Reshaping an antibody against a VbhA domain protein

The target is an antitoxin VbhA domain-containing protein from Neomicrococcus: MTGDKFHPNIGSPVVEHTTSLEQALAMAEANEKQAKRLLDDAKKKFAAGDIPQSRLDELQRLYDTAVEDHIRTNRES

The starting binder is an antibody Fv with heavy and light variable domains: VH: QVQLQQPGAELVMPGASVKLSCKASGYNLIFQAMHWVKQRPGEGLEWIGEIFLAKGETNDNQKFKGKATLTVDKSSSTAYMQLSSLTSEDSAVYYCARYVITDLSSTAMDYWGQGTSVTVSS VL: DIQMTQSPSSLSASLGGKVTITCKASQDISNFLAWYQHKPGKGPRLLIHYTSTLQPGIPSRFSGSGSGRDYSFSISNLEPVDIATYYCLQSWYGFTFGAGTKLELK

The two are predicted to dock like this:
């Protein structure tokens, strides 16, 4: 077996562990970005009268949760 | 495929409480809320409330204040609804339904469980 | 509290025909209106959200329209599988279902 098989992150304990942590961090980053996009859009829609205040408040809390989760996941990596 | 698993039936005594479960599948709970809906025999659908799965925040229909309590166990991705002080008026099918926040104009539940039939004995 | 008035309560239509169901809200709900199909023994199925946006996998013979307080739902080219009860749901002021419309084919 002469070399690494490519995109290698399957079947090795170290590789699977690293891949699992990398996947968790990537998800946390994606979640924060999506939550931010939703919140930014919500602020615009609320100013236009297109969503209720309760909806804006919910998305603010969702963004705060995504940020907290991203910080925690990054600290663990 | 996303599946919401609910027990099929519960037979309960008047005055008792029952805790109905709704097990979600999948991951990424941050963007998910679970809704609960009641349907009495021969009647329409009635919204009970919602719970956001990541932190357990709820919004409830005031009609069900004191009757229904929504909780979530994040480790098992299971939402619960406890119905207290059961009477014959609580005999109904209870659905759980998932809402995933994908854009701001999408506030409808896109996946539903098959329902739990609760019968309060007479 | 918001009220949703769904009409008619029941209707009967021929295969291949078209039906229209309406929901009127007691206040402006800004297109926060969805349509569900419900068959006995199954959970409800989301057909349309945000007034007119068809869910993936739902046939284009289902359609929705409306604004403000007044919303309509139509099924064209009716098929036997369309026998069901249909509900609107508003989601601007909490969540409120219409009373439902039973559809029969004959």
């Amino acid at each position: 077996m002469t070399g690494d098989k490519f995109h290698p992150n399957i079947g090795s304990p170290v590789v699977e562990h690293t891949t699992s942590l990398e996947q968790a961090l990537a998800m946390a980053e994606a979640n924060e970005k999506q939550a931010k996009r939703l919140l930014d859009d919500a602020k615009k829609k609320f100013a236009a009268g297109d969503i209720p205040q309760s909806r804006l408040d919910e998305l603010q809390r969702l963004y705060d949760t995504a940020v907290e989760d991203h910080i925690r996941t990054n600290r663990e990596s | 495929q996303v599946q919401l698993q609910q027990p099929g039936a519960e037979l309960v005594m008047p005055g008792a409480s029952v805790k109905l479960s709704c097990k979600a599948s999948g991951y990424n709970l941050i963007f998910q809320a679970m809704h609960w809906v009641k349907q009495r025999p021969g009647e329409g659908l009635e919204w009970i409330g919602e719970i956001f799965l990541a932190k357990g925040e709820t919004n409830d229909n005031q009609k069900f204040k004191g009757k229904a309590t929504l909780t979530v166990d994040k480790s098992s991705s299971t939402a619960y609804m406890q119905l207290s002080s059961l009477t014959s008026e609580d005999s109904a099918v209870y659905y759980c339904a998932r809402y995933v926040i994908t854009d701001l104009s999408s506030t409808a539940m896109d996946y539903w469980g098959q329902g739990t039939s609760v019968t309060v004995s007479s | 509290d918001i009220q949703m008035t769904q009409s008619p309560s029941s209707l009967s239509a021929s295969l291949g025909g078209k039906v229209t169901i309406t929901c009127k809200a007691s206040q402006d709900i800004s297109n926060f209106l969805a349509w569900y199909q419900h068959k006995p023994g199954k959970g409800p199925r989301l057909l349309i959200h945000y007034t007119s946006t068809l869910q993936p996998g739902i046939p284009s013979r289902f359609s929705g329209s409306g604004s403000g307080r007044d919303y309509s739902f139509s099924i064209s080219n009716l098929e036997p599988v369309d026998i069901a009860t249909y509900y609107c749901l508003q989601s601007w002021y909490g969540f409120t279902f219409g009373a439902g419309t039973k559809l029969e084919l004959k």

The site covers two helical stretches of the target, N31 to K45 and S54 to D69, and the loop from G49 to P52 between them. It mixes hydrophobic residues such as L38, I51 and L62 with charged ones such as D50, R55 and E58.

Numbering runs sequentially along each chain. Binder residues are always marked heavy or light, and unmarked residues belong to the target. Each mutant is built on and compared with the baseline, the best design so far. All structures and binding effects here are computed, not measured, and may be mistaken.

Light W92 rests against D50, I51 and P52. What happens with the smaller ring of light W92F?

Prediction: The replacement is tolerated, and the baseline stays. Phenylalanine covers the same loop residues, so a single ring seems sufficient, although heavy I101 loses contact with L62.

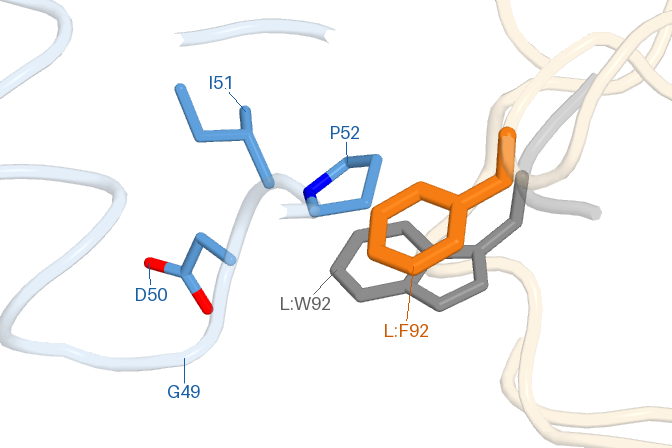
Light W92F beside target D50, I51 and P52, with the old side chain gray, the new one orange and target residues blue. The close-ups each come from a single predicted structure, whose polar contacts are dashed; the text follows the consensus of the predictions, so the two can differ.

Heavy K55 lies against T65 and forms a salt bridge with E68, while heavy T102 grazes Q34 and L38. How does heavy K55R with heavy T102L fare?

Prediction: It ranks about level and is not kept. Arginine preserves the charge and contacts of lysine, and leucine remains as peripheral as threonine.

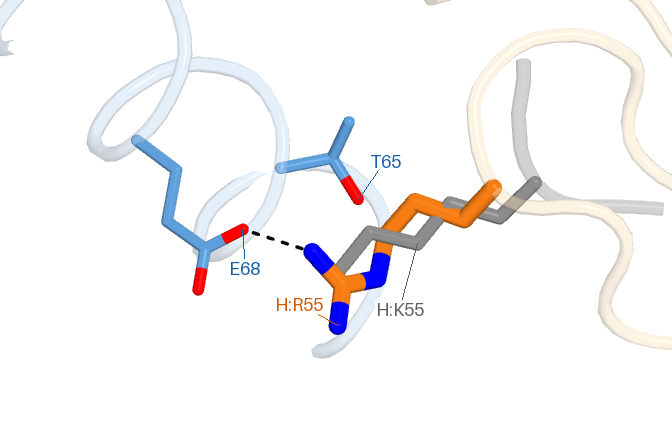
Heavy K55R with target T65 and E68.

Heavy L104 sits against D41, A42 and K45, and light W92 covers the target loop. What comes of pairing heavy L104P with light W92S?

Prediction: The pair is advantageous and becomes the baseline. Proline keeps leucine's contacts, reaches L59 and makes a backbone hydrogen bond to R55. Serine trades the loop packing for a backbone hydrogen bond with S54. Proline may steady the heavy CDR3 loop, but this mutant cannot separate the two effects.

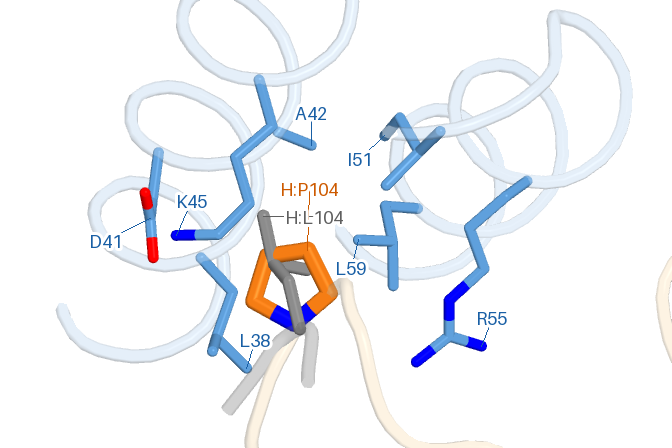
Heavy L104P among target D41, A42, K45, R55 and L59.

Heavy Y99 hydrogen bonds to R55, and light Y50 to the backbone of D50. What if heavy Y99F and light Y50F remove both hydroxyls?

Prediction: The mutant ranks far lower and is dropped. Both bonds disappear, and R55 also loses its contacts with heavy D103 and heavy T107. Stripping partners from R55 is a plausible cause, though either replacement could be responsible.

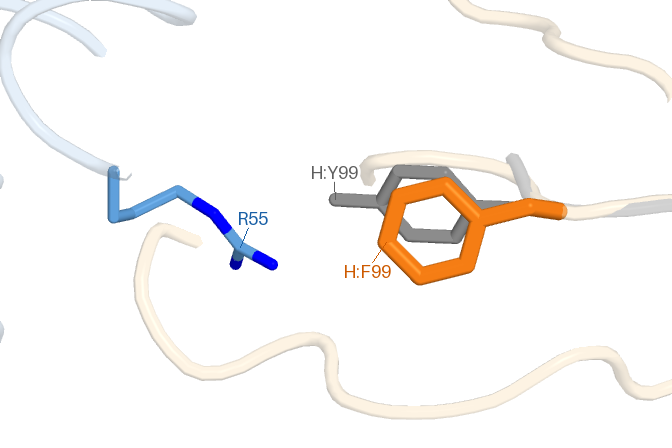
Heavy Y99F near target R55, with the old binder overlaid on the new pose.

Heavy F31 nestles among N31, Q34, A35, L38 and L62, while light Y50 bonds to the D50 backbone. What do heavy F31Y and light Y50S do together?

Prediction: They are strongly damaging, and the baseline stands. The binder shifts, and serine has no stable contact. The new tyrosine touches N31 and L62 and bonds to the N31 backbone, but gives up Q34, A35 and L38. Its hydroxyl may suit this largely nonpolar patch poorly, though the light replacement could also explain the drop.

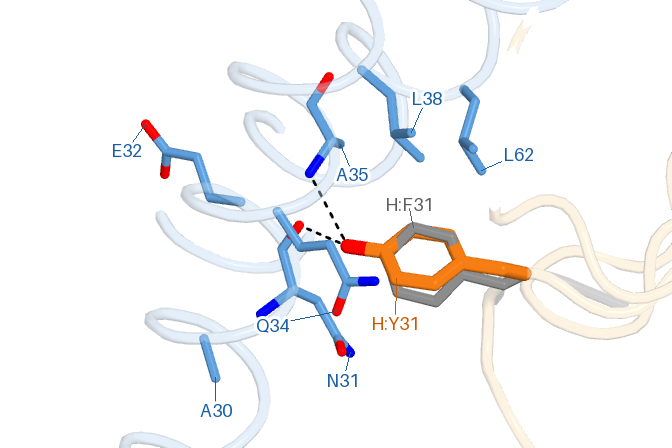
Heavy F31Y among target N31, Q34, A35, L38 and L62.

Light F32 presses against I51, P52 and R55. What is the effect of light F32D?

Prediction: It is very harmful and is discarded. Aspartate only brushes P52. The likely cost is lost hydrophobic cover on the loop, perhaps compounded by a negative charge near D50.

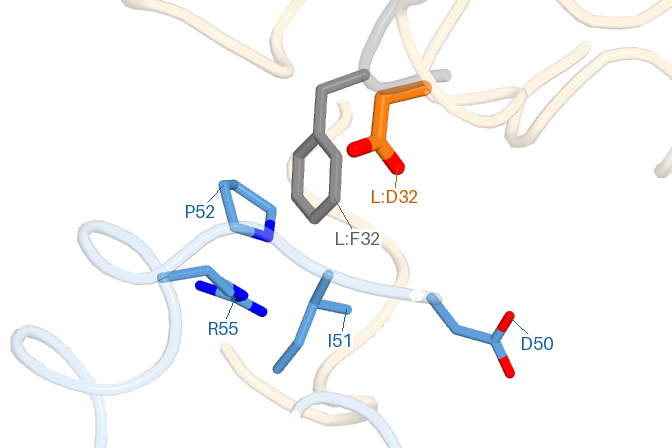
Light F32D with target D50, I51, P52 and R55.

Heavy K55 meets T65 and pairs with E68, and light Y50 bonds to the D50 backbone. Where does heavy K55L with light Y50K rank?

Prediction: Far lower, so neither is kept. Leucine touches L62, T65 and A66 but cannot form the salt bridge, while the new lysine retains the D50 bond. The pose shifts, and heavy N28 and heavy I30 lose their hold on N31. The missing charge pair, the missing tyrosine ring or both may be to blame.

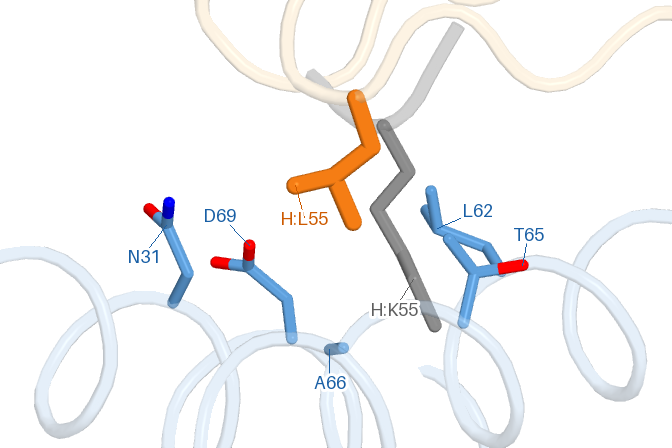
Heavy K55L near target L62, T65 and A66, with the old binder overlaid on the new pose.

Heavy A33 has no lasting contact with the target. What does the added bulk of heavy A33F do?

Prediction: It is harmless but is not adopted. The ring reaches E58, heavy F52 gains L62 and T65, and heavy E57 forms a salt bridge with R61. The contacts do not explain why no gain follows.

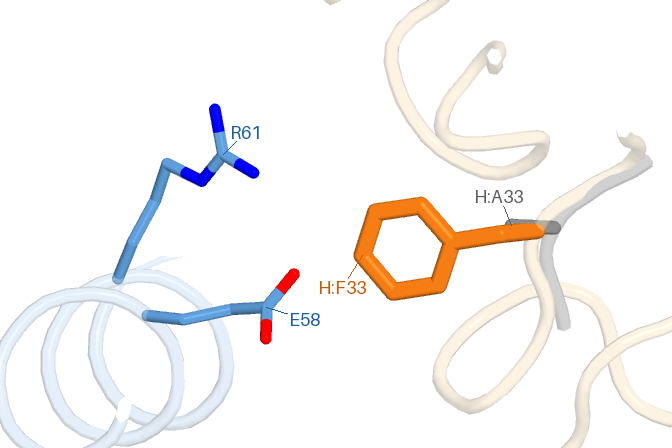
Heavy A33F beside target E58 and R61.

Heavy F31 spans N31, Q34, A35, L38 and L62. How does a branched hydrophobic side chain, heavy F31I, compare?

Prediction: It is severely damaging and is rejected. The binder can no longer be placed reliably, so there are no new contacts to interpret. Hydrophobicity alone appears insufficient here, and the shape and reach of the phenyl ring probably matter.

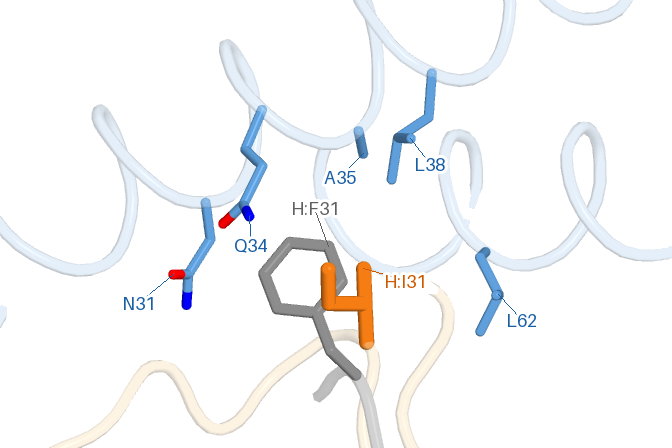
Heavy F31I with target N31, Q34, A35, L38 and L62.

Light S30 touches P52, and light Y93 skims P52 and S54. What follows from light S30R plus light Y93S?

Prediction: The pair is tolerated, leaving the baseline unchanged. Arginine keeps P52 and bonds to the I51 backbone, while the new serine makes no steady contact. Light F32 loses R55 and light S92 loses S54, so gains and losses may cancel.

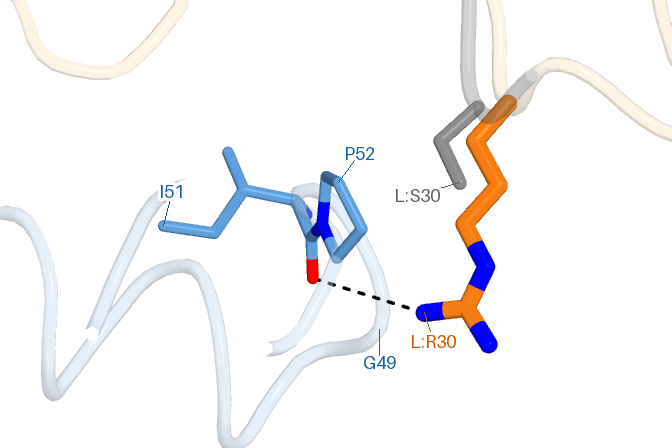
Light S30R next to target G49, I51 and P52.

Light S92 makes a backbone hydrogen bond with S54. What if light S92W restores the original tryptophan?

Prediction: The mutant ranks higher and becomes the baseline. Tryptophan again covers D50, I51 and P52, and heavy P104 reaches I51. This packing apparently outweighs the lost contacts, including the bond from light Y50 to D50. The design now differs from the start only by heavy L104P, so the earlier gain belongs to proline.

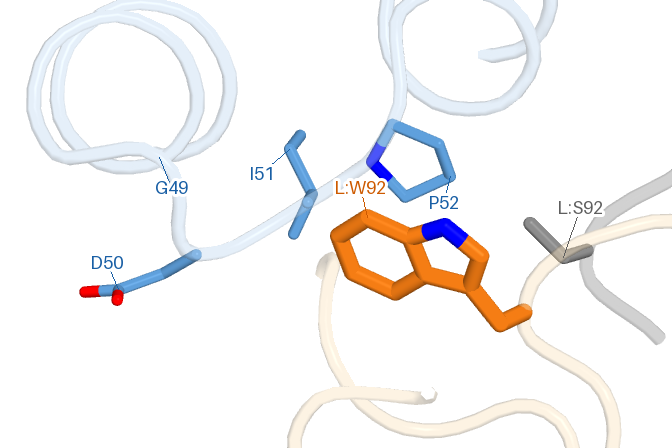
Light S92W beside target G49, D50, I51 and P52.

Heavy Y99 hydrogen bonds to R55, while light F95 has no regular target partner. How do heavy Y99R and light F95Y perform?

Prediction: Together they are helpful, and both enter the baseline. Arginine forms a salt bridge with E58, despite lying near the positive R55. The new tyrosine and the light S91 backbone bond to R55, which loses its bonds to the heavy CDR3 backbone. The pair may divide the work, with one residue serving each target charge, but neither is tested alone.

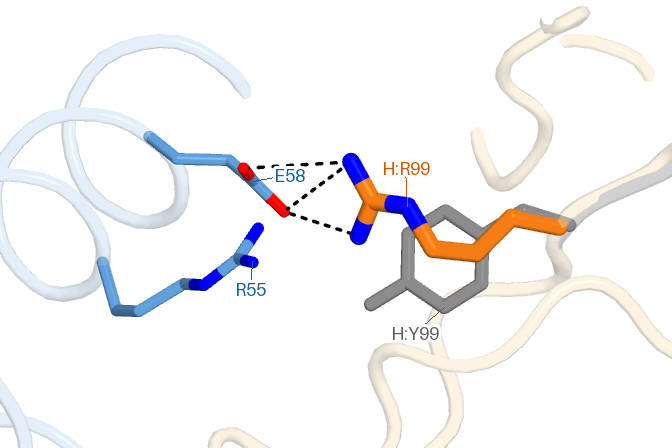
Heavy Y99R with target R55 and E58.

Heavy F31 still lies among N31, Q34, A35, L38 and L62. What about the small, polar replacement heavy F31S?

Prediction: It is harmful and is set aside. Serine scarcely reaches L62, and heavy N28 and heavy I30 lose N31. The phenyl ring probably both fills this patch and positions its neighbors.

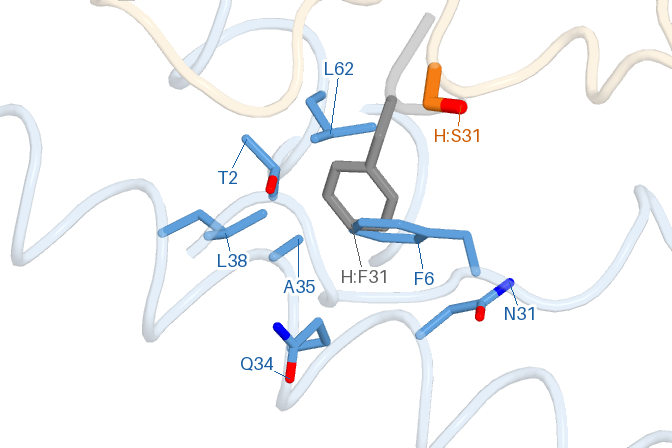
Heavy F31S with target residues including N31, Q34, A35, L38 and L62.

Heavy P104 contacts D41, A42, K45, I51 and L59. What changes with heavy P104Y?

Prediction: The ranking hardly moves, and proline stays. Tyrosine packs against only K45 and I51. Proline's rigidity is apparently not essential, and the contacts do not explain the tie.

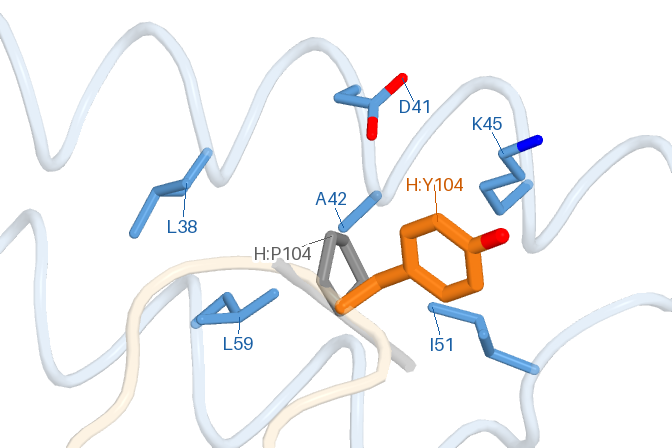
Heavy P104Y among target D41, A42, K45, I51 and L59.

Heavy D103 grazes L38, D41 and K45, and light Y93 now rests on P52. How does heavy D103T with light Y93S turn out?

Prediction: The combination is harmless and is not carried forward. Threonine just brushes L38, and serine lets go of P52. Both original side chains seem to contribute little.

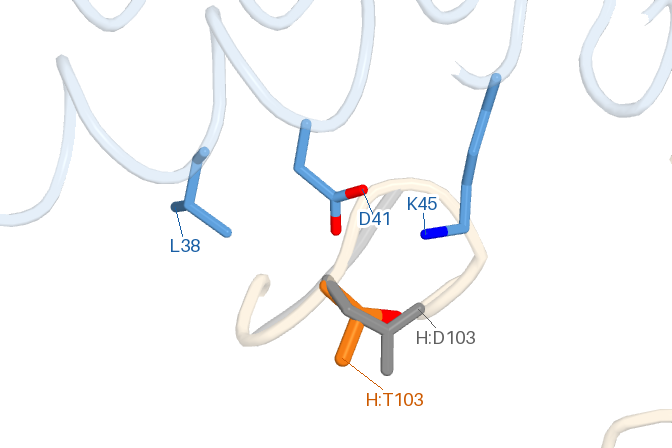
Heavy D103T near target L38, D41 and K45.

Heavy I30 touches N31, L62, T65 and A66, and light S91 bonds to R55 through its backbone. What results from heavy I30V with light S91A?

Prediction: The pair is tolerated, and the baseline holds. Valine retains only N31, suggesting that isoleucine's extra reach is dispensable. Alanine keeps the R55 bond, which needs no side-chain hydroxyl.

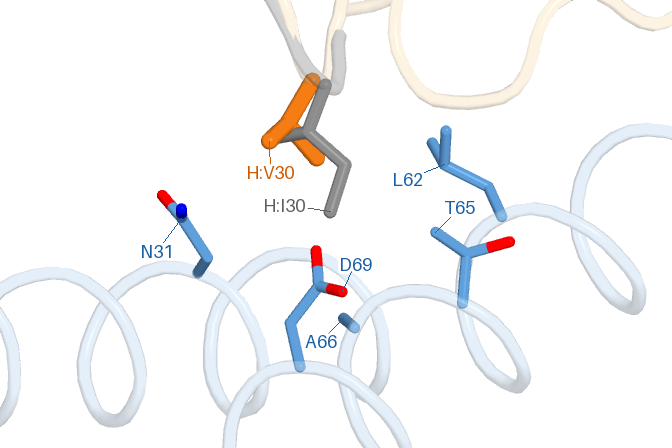
Heavy I30V with target N31, L62, T65, A66 and D69.

The best design carries heavy Y99R, heavy L104P and light F95Y. It ranks far higher than the start, and its interface is predicted with confidence.

Its sequence is: VH: QVQLQQPGAELVMPGASVKLSCKASGYNLIFQAMHWVKQRPGEGLEWIGEIFLAKGETNDNQKFKGKATLTVDKSSSTAYMQLSSLTSEDSAVYYCARRVITDPSSTAMDYWGQGTSVTVSS VL: DIQMTQSPSSLSASLGGKVTITCKASQDISNFLAWYQHKPGKGPRLLIHYTSTLQPGIPSRFSGSGSGRDYSFSISNLEPVDIATYYCLQSWYGYTFGAGTKLELK

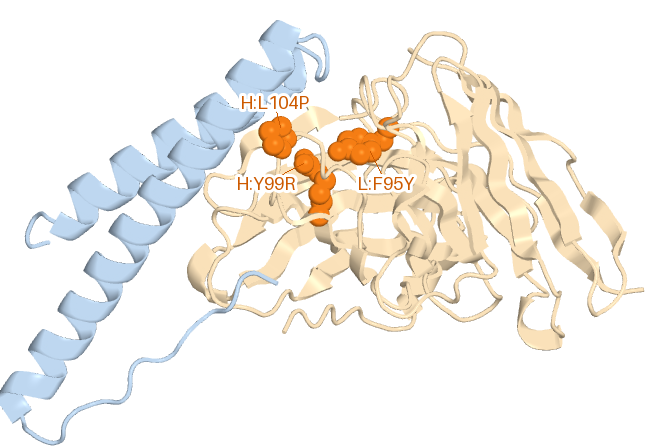
The final complex, with the target pale blue, the binder pale orange and side chains that differ from the start as orange spheres.

Against this target, the predictions favor aromatic packing in two places. On the helical patch around A35, L38 and L62, they prefer phenylalanine at heavy 31 to isoleucine or serine. Around the D50 to P52 loop, they prefer phenylalanine to aspartate at light 32 and tryptophan to serine at light 92, where phenylalanine also serves. At heavy 104, facing K45 and I51, proline improves on leucine, and tyrosine does about as well as proline.

For the charged center, they favor arginine at heavy 99 opposite E58, combined with tyrosine at light 95 bonding to R55. Lysine or arginine at heavy 55 and tyrosine at light 50 look worth keeping, although that evidence comes only from paired replacements. The changes to avoid are those that remove the rings at heavy 31, light 32 or light 92, and probably those that deprive R55 of polar partners.